# A nanobody variant series against an ABC transporter permease

This site on an ABC transporter permease from Bacteroidota poses a mixed chemical problem. An exposed strand edge needs backbone hydrogen-bond partners, while the neighbouring helix presents small side chains that leave a binder to supply most of the packing bulk. The starting nanobody (VHH) runs its CDR3 along the strand and covers the helix with aromatic rings.

Target sequence: MLMANVTPYLDETSVETCFKVEASCIFVKNGHLSETGLIENAAQTCATIVGQSFFDDKDKDGNKNKVVGYISAVKKVEVFALPKVGETITTKGELISRYDNEAFSSCTIASETFRNGELIVACTLNFLIHEV

Starting nanobody: EVQLVESGGGLVQPGRSLTLSCAASGFTVSNALMGWYRQAPGKQRELVAAIKGDAAIYADSVKGRFTISRDNAKNSIYLQMNSLRPEDTALYYCARFEFLSPLEFTIYWGQGTQVTVSS

Co-folded model of the target and the binder:
């Protein structure tokens, strides 16, 4: 009835992760974390913001407690450096906009990755989320 | 089948501590992206803390008070909550993010465990 409807406003929600580059990581090539690995790290970091999306307490039928999401767009990718094995990178995600309706949620999240305070990756991720 | 079972919630006085547990089955927690979320009545579900490998993140409202951790032998994650405040009152959910590809993931939720902080 008057439960959460589409809210056409911007909330600032942020997340920050630290990741140590290990030689065993599948995305390491020639001692460096690849561009693909950097984007995957950003996607996983930002997905935690997405977990704050649409939820209905009344959907207990059949014990279906899962939500499917995917990245519908990767906008503006800038990679300035690839970190090497043994280095720690910090990735920050910030919610730029969110659109919800009864069928799905859409989130746009800005992501920045740092090594020793230096920006090494920036991108913008669009997420689309719906109940299964 | 992925299952997440939270436990450890309850009624506690302000300033006290509580430890939440999330027992996982159907996957191993060692490299999984997992987290704790909470939802107070009439509010949206919010991130509390998340963990992947040895790395952890926290919402600003809980930094310094809450600690997320993982026990690979018990296939579980935990949330240690110290210096609890009435505003921490919420239903706490364990979540697992499964990435099928760089572009697709599933979020699995537990049923939640109630934490009530009241005098």
């Amino acid at each position: 009835m008057l439960m959460a409807n589409v809210t056409p406003y911007l909330d600032e929600t942020s997340v920050e992760t630290c990741f140590k580059v290990e030689a065993s990581c599948i995305f390491v090539k020639n001692g460096h974390l690849s561009e693909t690995g950097l984007i995957e790290n950003a996607a996983q970091t930002c997905a935690t913001i997405v977990g704050q999306s649409f939820f209905d307490d009344k959907d207990k039928d059949g014990n279906k407690n899962k939500v499917v999401g995917y990245i519908s767009a990767v906008k503006k990718v800038e990679v300035f450096a690839l970190p090497k094995v043994g280095e720690t990178i910090t990735t920050k995600g910030e919610l730029i906009s969110r659109y919800d309706n009864e069928a799905f949620s859409s989130c746009t999240i800005a992501s920045e990755t740092f090594r020793n305070g230096e920006l090494i990756v920036a991108c913008t991720l669009n997420f689309l989320i719906h109940e299964v | 089948e992925v299952q997440l079972v939270e436990s450890g919630g309850g009624l506690v006085q302000p300033g006290r501590s509580l430890t939440l547990s999330c027992a996982a089955s159907g996957f191993t927690v060692s490299n999984a992206l997992m987290g704790w979320y909470r939802q107070a009545p009439g509010k949206q579900r919010e991130l509390v803390a998340a963990i992947k490998g040895d790395a952890a993140i926290y919402a600003d409202s809980v930094k310094g008070r809450f600690t997320i951790s993982r026990d690979n032998a018990k296939n579980s994650i935990y949330l240690q909550m110290n210096s609890l405040r009435p505003e921490d009152t919420a239903l706490y959910y364990c979540a697992r993010f499964e990435f099928l590809s760089p572009l697709e993931f599933t979020i699995y939720w537990g049923q939640g465990t109630q934490v009530t902080v009241s005098s």

Numbering is sequential along each chain and follows no antibody scheme. All structures here are predicted, and every change in binding is a model's assessment of them, not a measurement. Each step mutates the current lead, initially the starting nanobody.

## 1. F97S and E104S

Both mutations fall in CDR3, where F97 rests on target helix residues A47 and T48, and E104 lies against target Y70. The variant is less likely to bind, by the model, and the lead stays unchanged. No reliable pose emerges. Loss of the ring covering the helix is a plausible cause, though it cannot be separated from E104S.

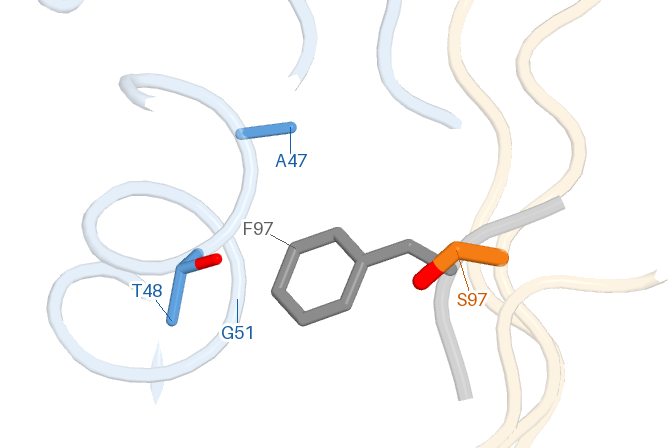
F97S near target A47, T48 and G51, with the old side chain gray, the new one orange and target residues blue. Only one of the repeated predictions is pictured each time, with dashes for its possible hydrogen bonds; the text counts only contacts that most of the models share.

## 2. K52Y, F97N and I107Y

K52 in CDR2 touches target Q44, F97 covers target A47 and T48, and I107 in CDR3 pairs its backbone with target V67. Together the mutations are expected to hurt greatly, and none is kept. The model cannot place this variant with confidence. A smaller, polar residue again replaces F97, which suggests a need for nonpolar bulk there without isolating it.

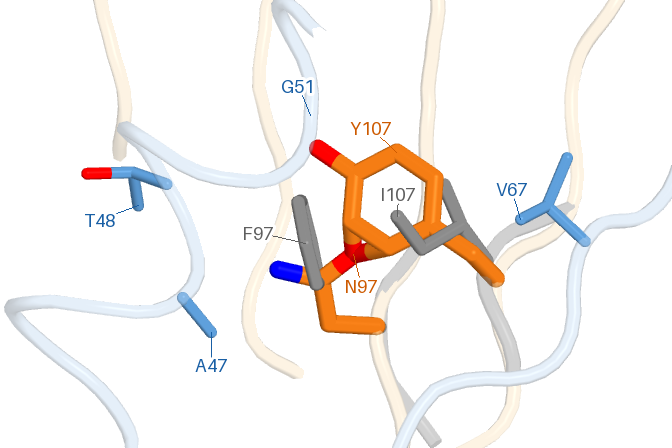
I107Y and F97N laid onto the earlier design's pose, near target A47, T48, G51 and V67.

## 3. K52N, Y58M and L103G

In CDR2, K52 leans on target Q44 and Y58 has no consistent partner. L103 in CDR3 meets target I71 through both packing and a backbone hydrogen bond. By the model, this variant is far more likely to bind, and it becomes the current lead.

The pose shifts toward the target's N-terminal loop. N52 contacts target L2 and hydrogen-bonds to target N5 and the backbone of A4 and V6. Binder L33 moves from target Q44 to L2, and binder I57 from target T17 to V6. G103 keeps the bond to target I71 and adds a backbone bond to target E40, while M58 only grazes target L10. A short amide suits exposed loop backbone, and glycine may let CDR3 settle closer, but the credit belongs to the set.

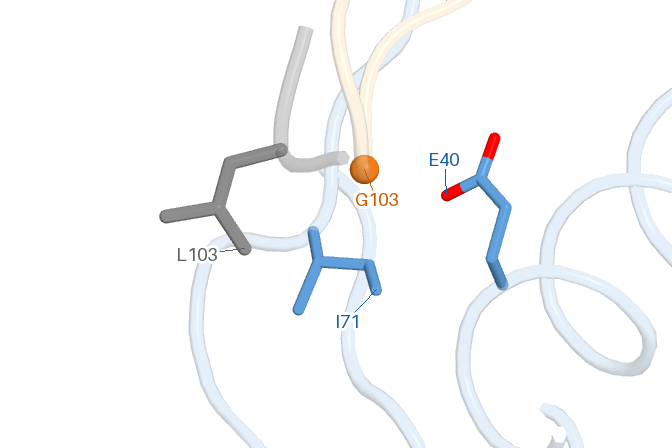
L103G beside target E40 and I71.

## 4. I57V and G103S

I57 in CDR2 lies across target V6, T7, P8 and L10, and the G103 backbone bonds to target E40 and I71. The pair is expected to hurt badly and is dropped. V57 sits against target E16 and T17 instead, S103 loses the E40 bond, and binder L33 and L47 leave the N-terminal loop. Either a smaller packing surface at 57 or an added side chain at 103 could unsettle the pose.

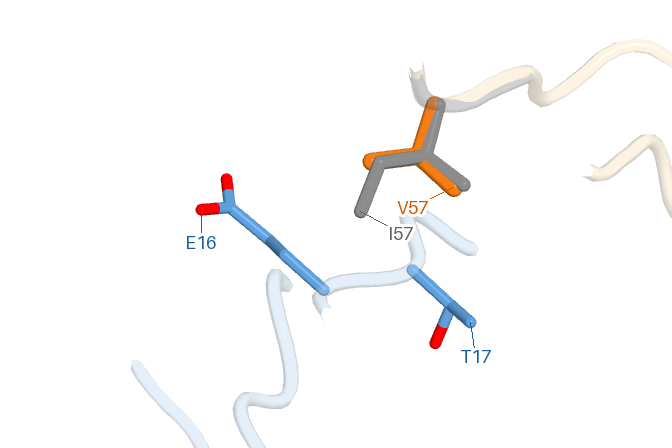
I57V near target E16 and T17, with the old binder laid onto the new pose.

## 5. G103L, E104L and T106E

Along CDR3, G103 bonds to target E40 and I71, E104 rests on target V68 and Y70, and T106 touches target K66. The model finds binding much less likely, so the current lead stands. E106 forms a salt bridge with target K66, but L103 gives up target E40 and L104 retains only target Y70. Binder N52 also loses its bonds to the loop backbone. The new charge pair apparently cannot offset these losses.

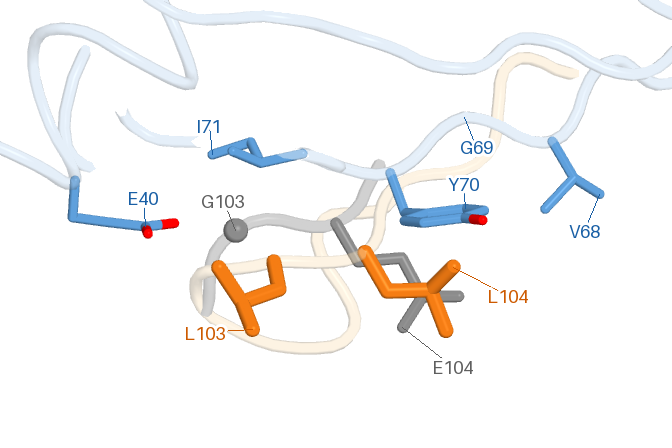
G103L and E104L with target E40, V68, G69, Y70 and I71.

## 6. F105D and Y108D

F105 in CDR3 sits between helix and sheet, among target A47, V50, G69 and F127, and pairs its backbone with G69. Y108 lies along target K66. These mutations are expected to hurt severely and are set aside. There is no dependable pose to inspect, but burying a carboxylate in the nonpolar pocket around F105 is probably costly. Y108D may contribute too.

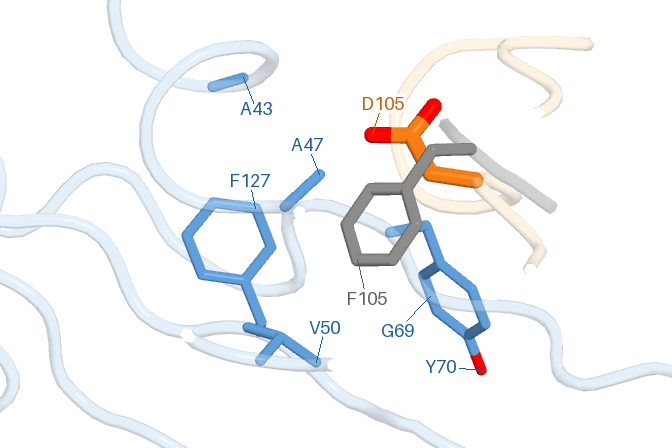
F105D laid onto the earlier design's pose, among target A43, A47, V50, G69, Y70 and F127.

## 7. N52K and E104G

N52 hydrogen-bonds to target A4, N5 and V6, while E104 contacts target V68 and Y70. The result is far less likely to bind, by the model, and is not carried forward. Its placement is too uncertain for contacts to explain the outcome. Lysine cannot both donate and accept hydrogen bonds as an amide does, and another glycine beside G103 may make CDR3 too flexible.

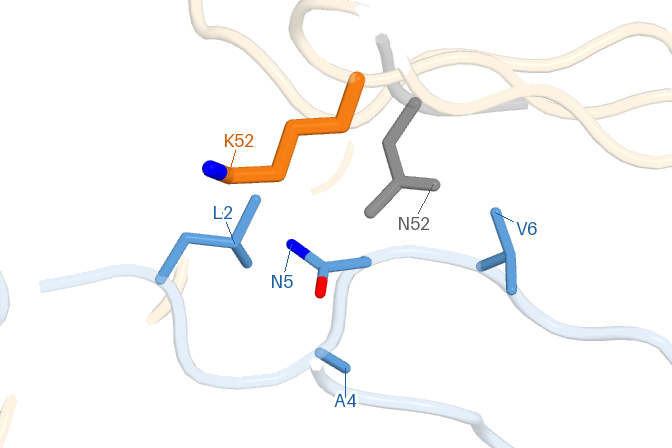
N52K near target L2, A4, N5 and V6.

## 8. N52K and G103F

N52 holds the target's N-terminal loop, and G103 links target E40 and I71. This combination is expected to hurt, leaving the current lead in place. K52 just brushes target Q44, and F103 packs against target I71 without the E40 bond. Binder L33 returns to target Q44 and binder I57 to target T17. The contacts resemble those of the starting design, which also combines lysine at 52 with bulk at 103.

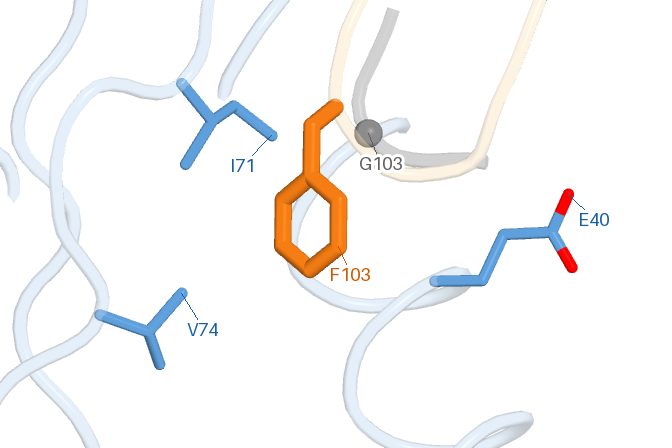
G103F with target E40, I71 and V74.

## 9. M58V

M58 in CDR2 makes only glancing contact with target L10. Valine leaves predicted binding about the same, and the current lead keeps methionine. V58 is similarly peripheral, so the interface seems to depend little on this side chain.

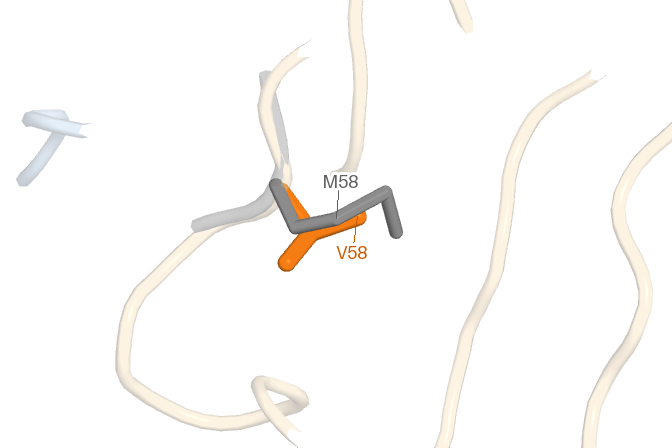
M58V, with no target residue close enough to be drawn.

## 10. T106I

T106 in CDR3 sits against target K66. The mutation is expected neither to help nor to hurt, and it is not adopted. I106 keeps the same partner, suggesting that the threonine hydroxyl is dispensable. Binder F99 loses a backbone bond to target M1 at no evident cost.

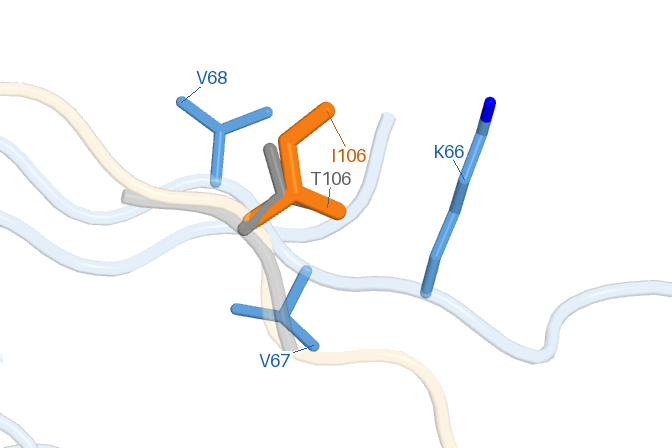
T106I beside target K66, V67 and V68.

## 11. I57T and T106Y

I57 covers target V6, T7, P8 and L10, while T106 reaches only target K66. The model judges the variant more likely to bind, and both mutations enter the current lead. T57 stays on the loop and adds a hydrogen bond to the backbone of target T7. Y106 spreads across target K66, V68 and V132, and binder R45 and W109 gain contact with target F55. The benefit may come from the hydroxyl at 57, the broader ring at 106, or both.

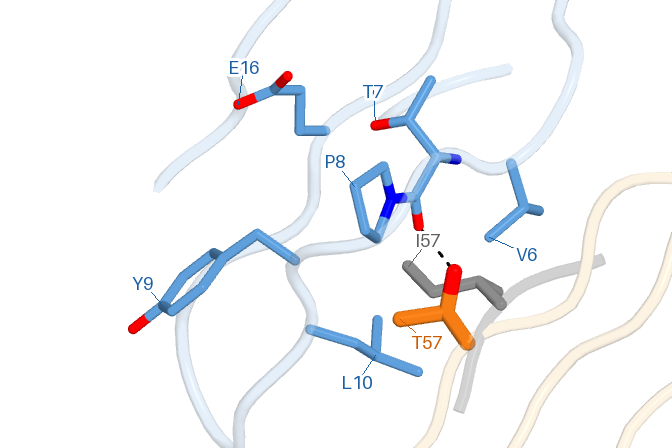
I57T with target V6, T7, P8, Y9, L10 and E16.

## 12. A59L

A59 in CDR2 scarcely reaches target L10. Leucine is expected to help, and this variant becomes the current lead. L59 lies against target L10, D11 and E12, so the longer side chain probably fills space that alanine leaves open. Its neighbours adjust: binder T57 and K63 gain hydrogen bonds to the backbone of target P8, while binder N52 loses its bond to target A4.

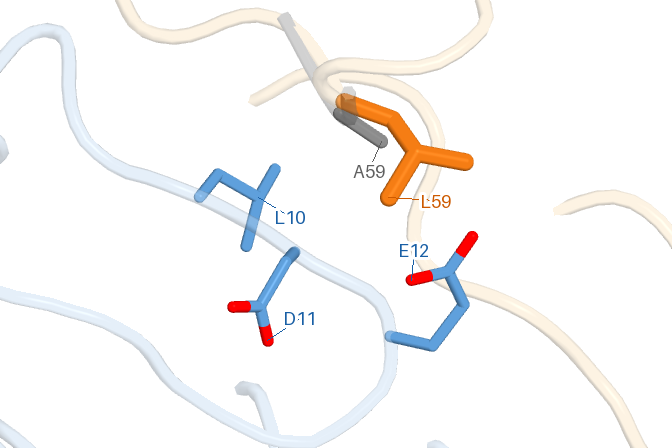
A59L beside target L10, D11 and E12.

## 13. N52K, T57I and L59A

All three positions face the N-terminal loop. N52 bonds to target N5 and V6, T57 bonds to target T7 and P8, and L59 covers target L10 to E12. Restoring the starting residues makes binding far less likely, by the model, and the current lead is retained. K52 and I57 still touch the loop but form no hydrogen bonds to it, and A59 hardly meets target L10. Because G103 and Y106 remain, the result points to a substantial role for CDR2 itself.

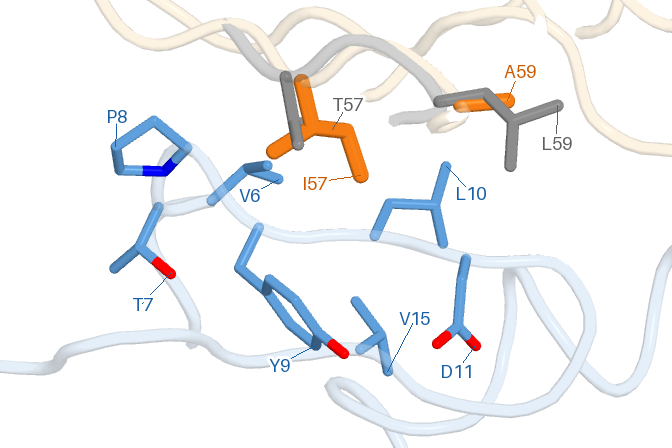
T57I and L59A with target V6 through D11 and V15.

## 14. F99M

F99 in CDR3 lies between target L2 in the loop and target Q44 and A47 in the helix, with a backbone bond to target M1. Methionine is expected to hurt greatly, so phenylalanine stays. M99 keeps target L2 and Q44 but loses A47 and the M1 bond, and binder N52 parts from target L2 and N5. A flexible chain seems unable to brace loop against helix as the ring does.

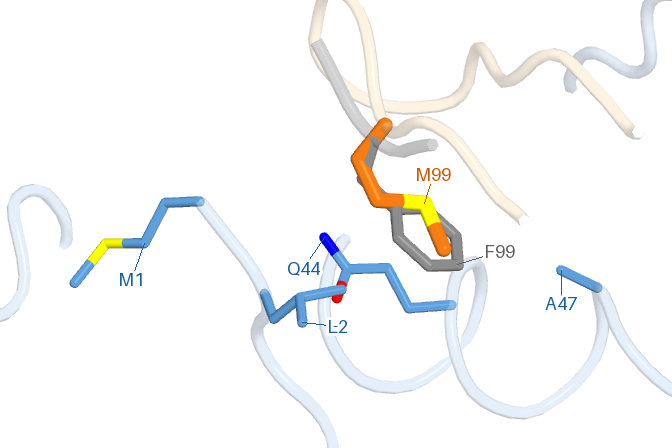
F99M among target M1, L2, Q44 and A47.

## 15. F99L

Leucine now replaces the same ring, which spans target L2, Q44 and A47. By the model, this variant is much less likely to bind, and it is not kept. L99 touches only target Q44. Binder L33 and N52 lose target L2, while binder T57 picks up target E16. Both aliphatic replacements disturb the loop contacts, suggesting that the size and flat shape of phenylalanine matter beyond its hydrophobicity.

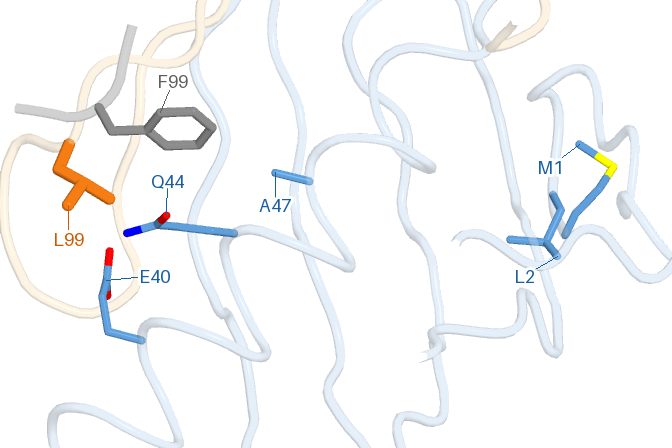
F99L among target M1, L2, E40, Q44 and A47.

## The final design

The best of the series is the lead from step 12, carrying K52N, I57T, Y58M, A59L, L103G and T106Y. By the model, it is far more likely to bind than the starting nanobody, and its interface is predicted with confidence.

Final nanobody: EVQLVESGGGLVQPGRSLTLSCAASGFTVSNALMGWYRQAPGKQRELVAAINGDAATMLDSVKGRFTISRDNAKNSIYLQMNSLRPEDTALYYCARFEFLSPGEFYIYWGQGTQVTVSS

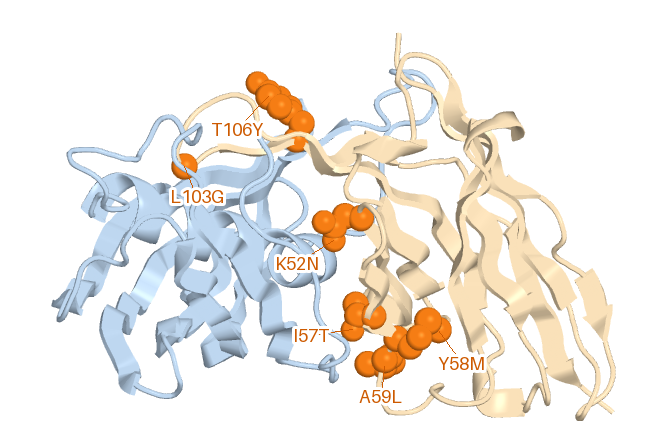
The whole final complex, with the target pale blue, the binder pale orange and side chains that differ from the start as orange spheres.

## What this target wants from a binder

The predictions favor a binder whose backbone at 103, 105, 107 and 109 pairs with target I71, G69, V67 and N65, with aromatic rings covering the adjacent helix. The case for binder F99 is the most direct, since methionine and leucine are each expected to hurt greatly on their own. Support for F97 and F105 comes from combined mutations. The same holds for G103, the only residue tried at that position that bonds to target E40.

Against the target's N-terminal loop, the predictions favor short hydrogen-bonding side chains, binder N52 and T57, followed by the larger nonpolar L59. Other binder positions look more tolerant: 58 accepts methionine or valine, and 106 accepts threonine or isoleucine, with tyrosine favored alongside T57.

The changes to avoid in the binder, by the model, are aliphatic replacements for F99 and combinations that put small polar or charged residues at 97 or 105, lysine at 52, or a side chain at 103.